# Tuning a helical minibinder against a head-to-tail stopper

The starting design is a 93-residue minibinder that lays its second and third helices against its target, a head-to-tail stopper from Sphingomonadaceae.

Target sequence: MGTVYQQFASAVTTLYAGPLGGSFTLRRSSGGGYDANGDVVPVTTRDLRVRGVVKEKEFWNNGALLGVRTVAMLDNKHEPFPDDVLLVGQTSYTVDTVKAVAPNGIMVIRYEAVLK

Starting design: NEEEFERFFEEFEEEEEEAEEEAGGNGGPIRMMFDIVFELFGAVKKKLKNSSNKEEKEEYIELFEIVFEMAALVKEFEREMEEEEEERRRRRQ

Predicted starting complex, target first:
């Protein structure tokens, strides 16, 4: 692993932990629905504390604006998964897609989660 | 895009000086954020300067983009804090 990538990951973590960033709950659920007998399967949740910045970003394709989406830029402590719930203050988002930002393909500097 | 990043960080350095003057030169959280960004910019610039490998250069260009994004976030945060402080002063007068 290159030291510059570790330096970047550490710096992102530090920056997001200060007043620029926020602390959010990443809620991961398992269970739910019905089993083979038609009985309700209890939902269980796990809460993970994450830090980052939530902002709106424009998405473009060939010079055309596709739309504006809410994006959570999260430090590398916990990888978000699609369908996780991100609690931001009084607002609840569902994680739609996730990109691991790792320029060398090895060290994740931060995660970028598109929210719905 | 090294030249574009260099011009951007020259402007960013000017904004850091303005923020320090407005905050009374106390080295507050905004100054610390600027310092982090400048340190990263210097580190990537050094790596790109010493690299002759195209794949590594593309990786380092992505790092420049991350630095740019962080710099933009710090500048936006600084502006928001200035607006809040000015509004607070108006209410107390």
């Amino acid at each position: 692993m290159g030291t510059v990538y570790q330096q970047f990951a550490s710096a992102v973590t530090t920056l997001y932990a200060g007043p620029l960033g926020g602390s959010f709950t990443l809620r991961r659920s398992s269970g739910g629905g019905y089993d083979a007998n038609g009985d309700v399967v209890p939902v269980t949740t796990r809460d993970l504390r994450v830090r980052g910045v939530v902002k709106e970003k424009e998405f473009w394709n060939n010079g055309a604006l596709l739309g504006v989406r809410t994006v959570a830029m999260l430090d590398n402590k916990h990888e978000p998964f699609p369908d996780d719930v991100l609690l931001v203050g009084q607002t609840s988002y569902t994680v739609d897609t996730v990109k691991a930002v790792a320029p060398n393909g090895i060290m994740v500097i931060r995660y970028e989660a598109v929210l719905k | 895009n090294e030249e574009e990043f260099e011009r951007f960080f020259e402007e960013f350095e000017e904004e850091e000086e303005e923020a320090e003057e407005e905050a009374g030169g106390n080295g507050g959280p905004i100054r610390m954020m600027f310092d982090i960004v400048f340190e990263l910019f210097g580190a990537v610039k050094k790596k790109l300067k010493n690299s002759s490998n195209k794949e590594e250069k593309e990786e380092y260009i992505e790092l420049f983009e991350i630095v740019f994004e962080m710099a933009a976030l710090v500048k936006e945060f600084e502006r928001e804090m200035e607006e809040e402080e000015e509004e607070r002063r108006r209410r107390r007068q």

Along binder helix 2, I36, L40, V44 and K47 follow a helical stretch of the target from L15 back to V4. From helix 3, L63, I66 and V67 gather around target F8, while M70 meets target V12 and L15. At one end of this nonpolar strip, binder P29, M33, L73 and F77 cover the target loop carrying P19 and L20. Binder E59 hydrogen-bonds to target Y5, and E69 forms salt bridges with target K57 and R110.

All structures here are predicted, and every change in binding is calculated from them rather than measured. Each variant is built on, and compared with, the best design so far, called the template.

## 1. E62→D and L63→F

The edits E62→D and L63→F are predicted to weaken binding greatly. In the template, both binder residues touch target P103, and L63 also nestles against V4, Y5 and F8. The variant cannot be placed reliably, so its contacts are unknown. A rigid ring may be too bulky for the leucine's site, although the shortened acid could share the blame.

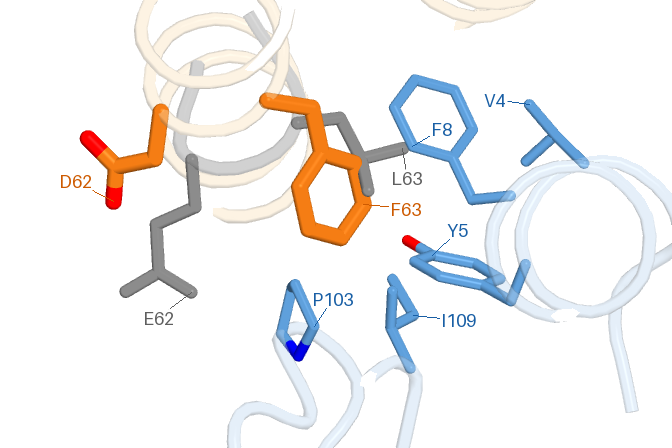
L63→F and E62→D laid onto the template's pose, with old side chains gray, new ones orange, and target V4, Y5, F8, P103 and I109 blue. Each close-up shows one of several predicted models, with close polar atoms joined by dashes; the text follows the consensus of the predictions, so the two can differ.

## 2. M33→L and V44→W

With M33→L and V44→W, the design is far less likely to bind, by the model. Binder M33 originally covers target L15, P19 and L20, and V44 rests on F8, but the variant finds no dependable arrangement. Tryptophan is much the larger change in size, making crowding near target F8 a plausible cause.

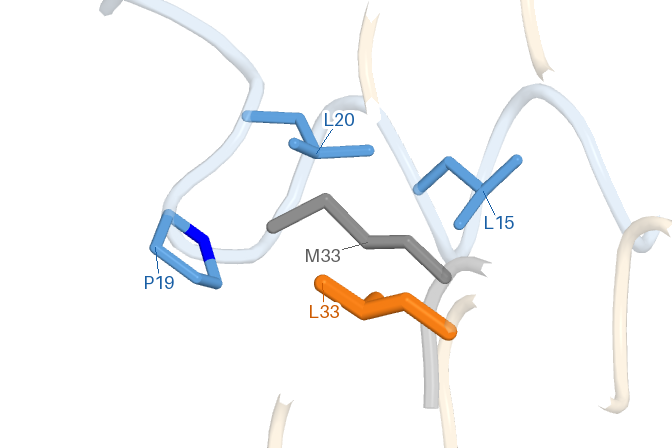
M33→L beside target L15, P19 and L20.

## 3. M33→Y and E69→K

The pairing of M33→Y with E69→K is strongly disfavored by the calculation. The binder sits differently, with Y33 against target Y5, F8, P103 and I109, away from the methionine's site. Binder K69 has no lasting partner. Reversing a charge that faced target K57 and R110 probably works against the original placement.

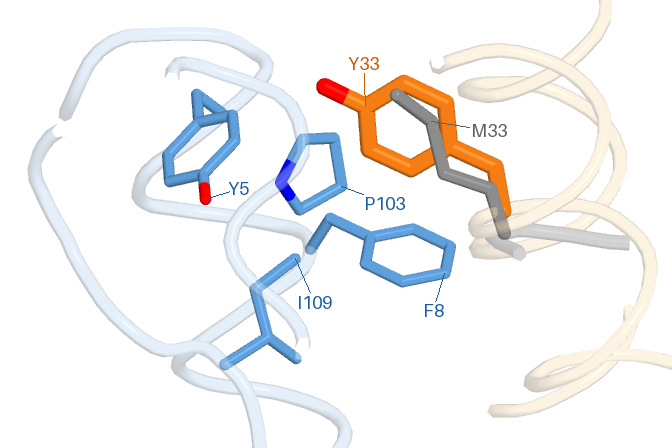
M33→Y near target Y5, F8, P103 and I109, with the old binder laid onto the new pose.

## 4. F12→V and M70→L

Together, F12→V and M70→L are expected to help, and this variant becomes the template. Binder position 12, in helix 1, has no stable contact with the target before or after. L70 keeps the methionine's partners, target V12 and L15, while binder I36 leaves target T14. The contacts do not explain the gain. The less flexible leucine may be easier to hold in place, or the helix 1 edit may act through the binder's fold.

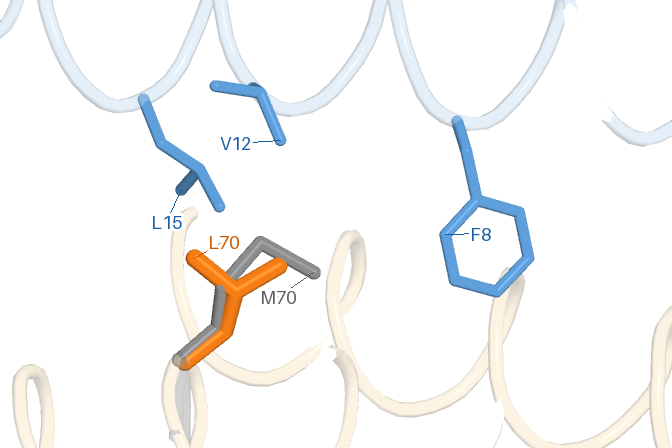
M70→L beside target F8, V12 and L15.

## 5. M33→D, A43→S and V44→A

The modelled interaction gets weaker with M33→D, A43→S and V44→A. Binder D33 still touches target L15 and L20, A44 still meets F8, and S43 adds a hydrogen bond to Q7. Elsewhere, binder L63 loses target P103. The new bond may be too little to repay thinner nonpolar packing along helix 2.

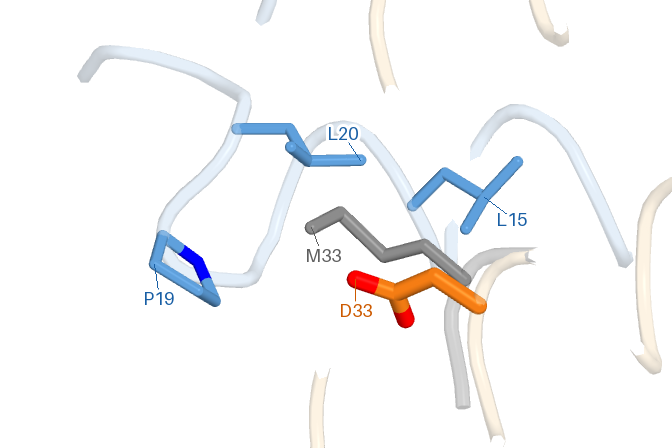
M33→D with target L15, P19 and L20.

## 6. M33→D, V67→A and E69→D

Combining M33→D, V67→A and E69→D leaves predicted binding about the same, so the template stays. Binder D33 keeps target L15 but loses L20, and A67 still reaches F8. D69 retains the salt bridge to target R110 without the glutamate's close approach to E112. Relief of that repulsion might offset poorer packing, or each edit might simply matter little.

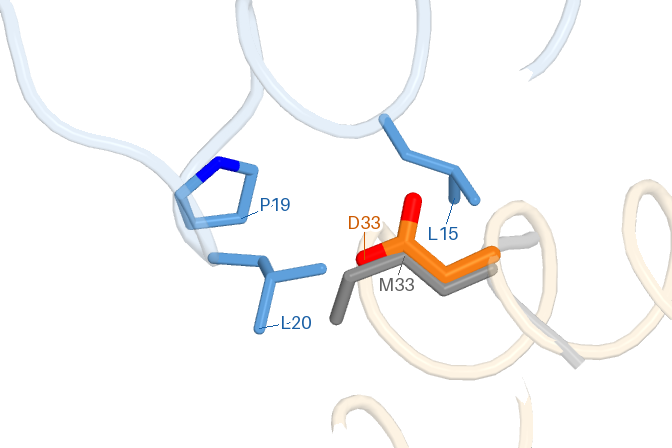
M33→D facing target L15, P19 and L20.

## 7. E69→D, L73→D and E80→R

The helix 3 edits E69→D, L73→D and E80→R are predicted to strengthen binding, and all are carried into the new template. Binder D69 avoids the like charge of target E112 and bridges to both K55 and R110. Binder L73 lay against target L20, K55 and M73; its aspartate replacement gives up the methionine, keeps L20 and pairs with the charge of K55.

Binder R80, like the glutamate before it, has no persistent target contact. Better charge matching around target K55 is therefore the likeliest explanation, though no edit is tested alone.

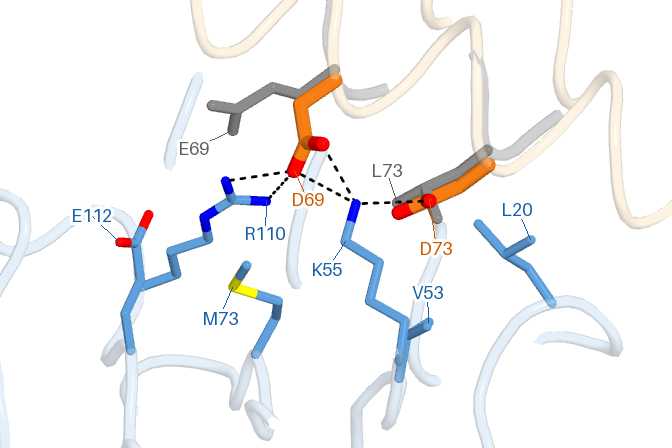
L73→D and E69→D among target L20, V53, K55, M73, R110 and E112.

## 8. M33→E, A43→V and L70→M

The set M33→E, A43→V and L70→M is expected to hurt. Some packing is added: binder M70 reaches target V12, V43 settles on V4, and V74 meets L15 and L20. However, E33 lets go of target P19 and L20, binder D73 also loses L20, and binder L40 loses target Q7. The losses at the loop may outweigh the additions, and restoring methionine could undo part of variant 4's gain.

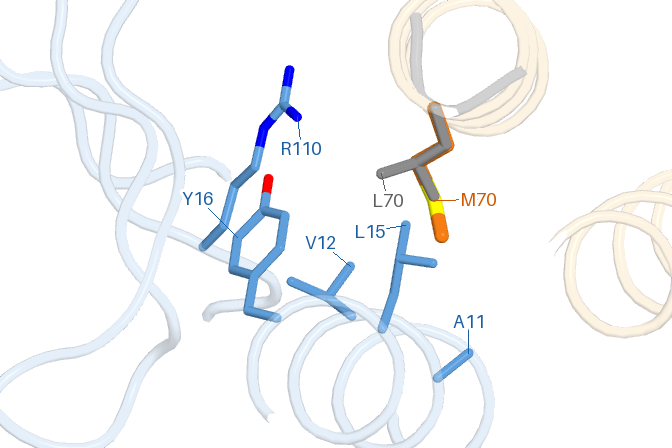
L70→M near target A11, V12, L15, Y16 and R110.

## 9. A43→V and Y60→R

A variant carrying A43→V and Y60→R is less likely to bind, by the model. Binder V43 makes fuller contact with target V4, but R60 loses the tyrosine's light touch on V4 and Y5. Binder E59 no longer packs against target Y5 or N104. As in variant 8, binder L40 parts from target Q7, suggesting that a branched residue at 43 disturbs its neighbor.

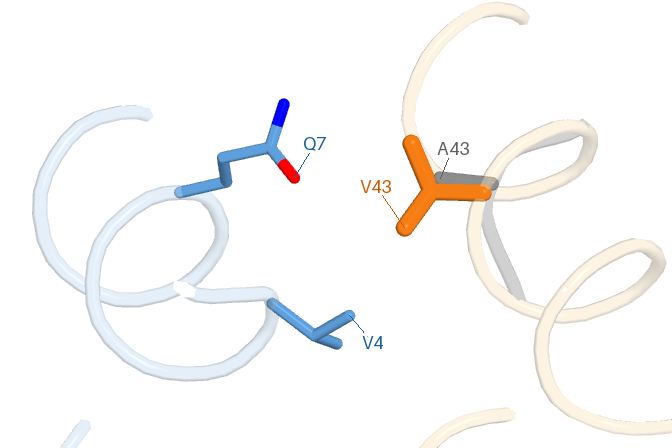
A43→V next to target V4 and Q7.

## 10. I36→M, V44→T and L63→F

The calculation strongly disfavors I36→M, V44→T and L63→F together. In the template, binder I36 covers target A11 and L15, while V44 and L63 both meet F8. No trustworthy pose emerges for the variant. The same happens in variant 1, which casts suspicion on the shared phenylalanine without isolating it.

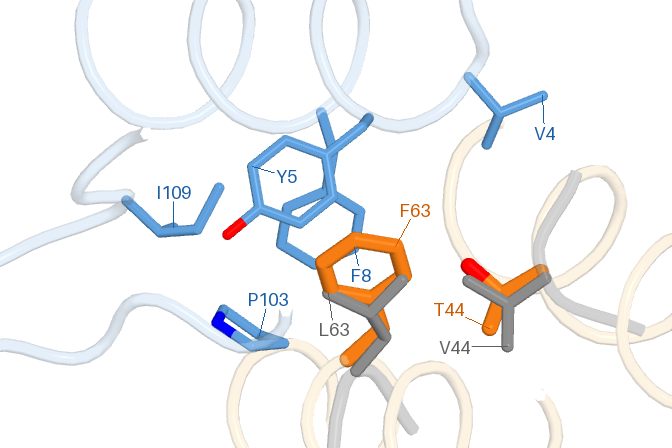
L63→F and V44→T with target V4, Y5, F8, P103 and I109.

## 11. L70→Y and F77→L

With L70→Y and F77→L, the modelled interaction gets much weaker. Binder Y70 extends beyond target L15 to V12 and Y16, hydrogen-bonding to Y16 and R110, and L77 stays on P19 and L20. Farther along the helix, binder E59, L63 and I66 lose packing against target Y5, V4 and V101, respectively. The larger ring may gain its local contacts by levering helix 3 out of position.

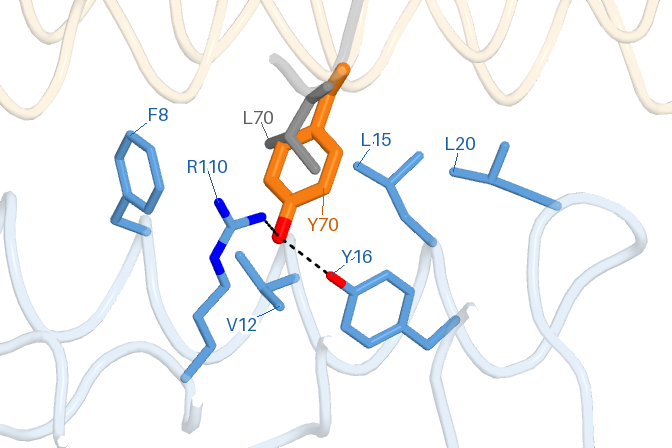
L70→Y among target F8, V12, L15, Y16, L20 and R110.

## 12. E59→I and L70→W

Introducing E59→I and L70→W is expected to hurt severely. Binder I59 keeps the glutamate's neighbors but cannot hydrogen-bond to target Y5. W70 spreads over target F8, A11, V12, L15 and I109 and bonds to Y16, yet binder L63 again loses target V4. As with tyrosine, bulk at 70 seems to compromise the fit elsewhere.

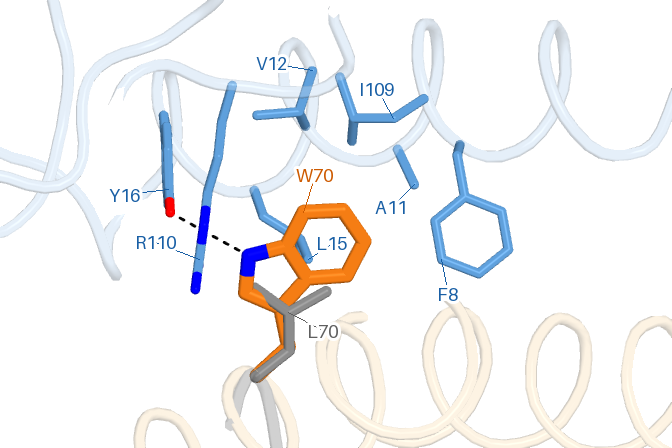
L70→W against target F8, A11, V12, L15, Y16 and I109.

## 13. M33→F and E59→L

The edits M33→F and E59→L are predicted to weaken binding. Binder F33 preserves contact with target L15, P19 and L20, whereas L59 forfeits the hydrogen bond and only grazes Y5 and P103. Binder L63 and D73 also slip from target P103 and L20, respectively. Losing the polar anchor at 59 is a reasonable explanation, although the new ring may contribute.

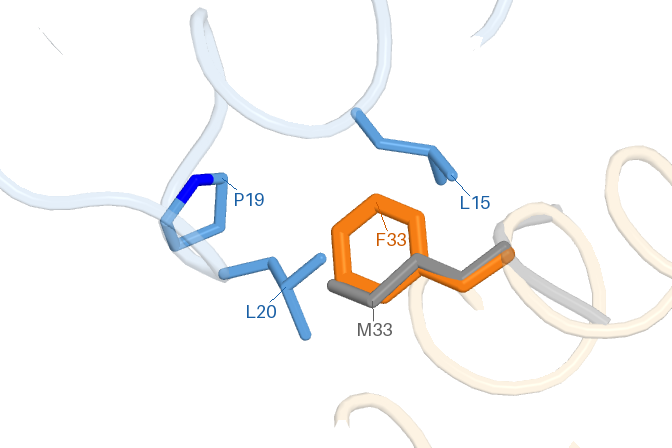
M33→F beside target L15, P19 and L20.

## 14. P29→E, M33→D and L63→V

By the model, P29→E, M33→D and L63→V make the design much less likely to bind. Binder E29 merely brushes target P19, and D33 retains only L15. The shorter V63 no longer reaches target V4, which binder Y60 now touches, and packing by binder L40, E59 and I66 thins. Since M33→D is tolerated in variant 6, the valine is a likely contributor, though the backgrounds differ.

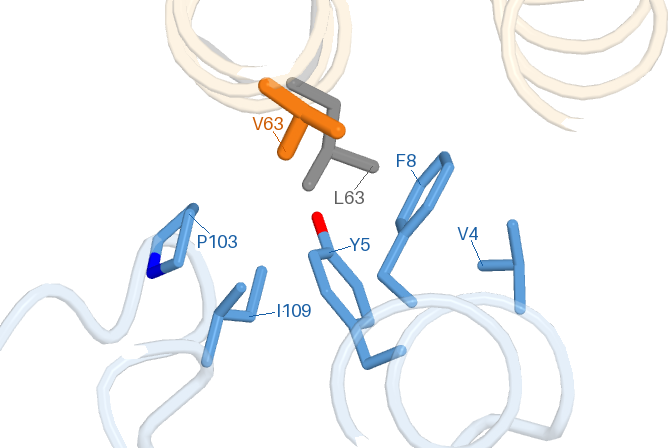
L63→V among target V4, Y5, F8, P103 and I109.

## 15. E39→D, L63→E and L70→F

The combination of E39→D, L63→E and L70→F is heavily disfavored by the calculation, and its placement is uncertain. Binder E39 only skims target Q7 in the template, so the leucines probably matter more. Burying a charge beside target F8 should be costly, and phenylalanine at 70 may crowd the surface around target L15.

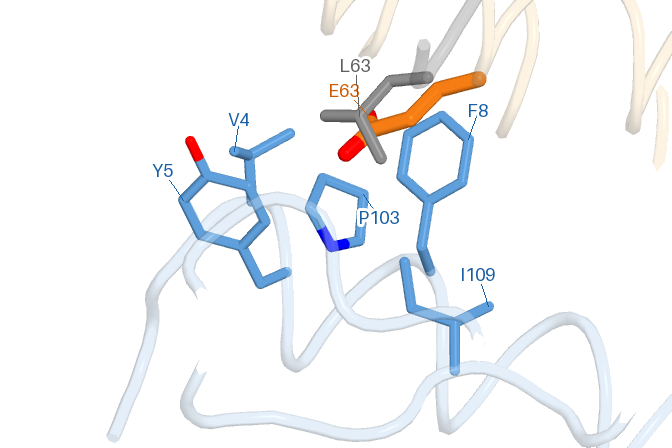
L63→E laid onto the template's pose, near target V4, Y5, F8, P103 and I109.

## 16. L63→M and I66→V

After L63→M and I66→V, the modelled interaction gets weaker. Binder M63 keeps the leucine's partners and adds target I109, while V66 holds F8 but trades V101 and I109 for R110. A salt bridge appears between binder E62 and target K99, but binder L40 and E59 lose packing on target Q7 and Y5. This region appears sensitive to shape even when the side chains stay nonpolar.

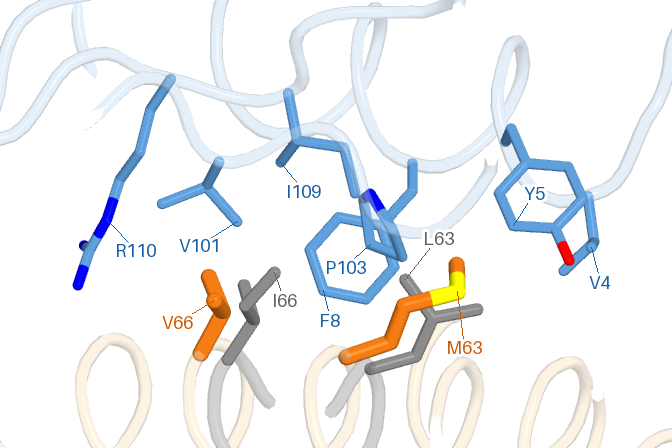
L63→M and I66→V with target V4, Y5, F8, V101, P103, I109 and R110.

## 17. L40→F and L70→Q

The pair L40→F and L70→Q is predicted to weaken binding sharply. The binder adopts another pose, in which the two positions roughly exchange sites: F40 meets target V12, L15 and Y16, while Q70 takes over Q7, F8 and A11. Added bulk on one helix and added polarity on the other plausibly spoil the original fit.

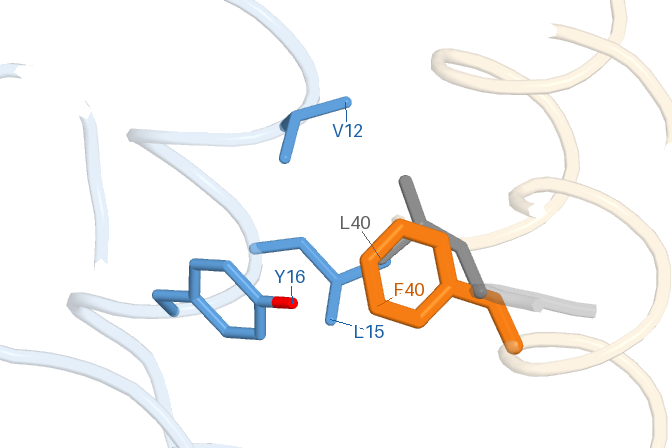
L40→F near target V12, L15 and Y16, with the old binder laid onto the new pose.

## The resulting design

The best design overall is variant 7, which carries F12→V, E69→D, M70→L, L73→D and E80→R. It is favored over the start by the calculation, and its interface is predicted with confidence.

Final sequence: NEEEFERFFEEVEEEEEEAEEEAGGNGGPIRMMFDIVFELFGAVKKKLKNSSNKEEKEEYIELFEIVFDLAADVKEFERRMEEEEEERRRRRQ

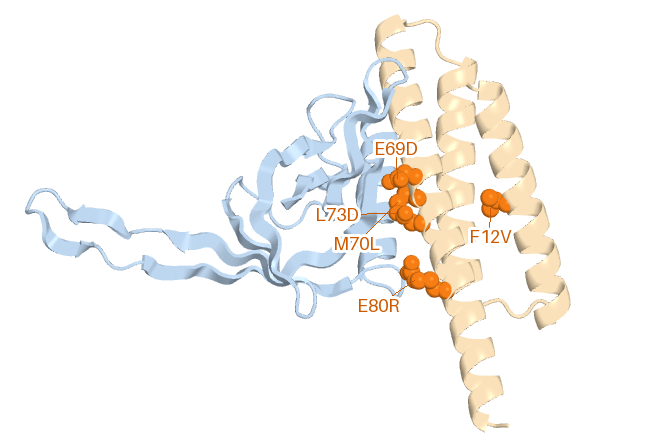
The whole final complex, with the target pale blue, the binder pale orange and side chains that differ from the start as orange spheres.

## What this target wants from a binder

The predictions favor a closely fitted nonpolar strip along the target helix bearing F8 and L15. Binder I36, L40, V44, L63, I66, V67 and L70 supply it with modest aliphatic side chains. Leucine is the preferred residue at 63 and 70: every variant that replaces it at either position fares worse, although always alongside other edits. Binder M33 and F77 give nonpolar cover to target P19 and L20.

Around that strip, the calculation favors well-placed acids, with binder E59 hydrogen-bonding to target Y5, D69 pairing with K55 and R110, and D73 pairing with K55. The edits to avoid, judging from the combinations modelled, are aromatic rings at binder positions 40, 44, 63 and 70, a charge at 63, a positive residue at 69 and a nonpolar one at 59. Extra contacts at one position are not expected to help when they loosen the fit along the rest of the helix.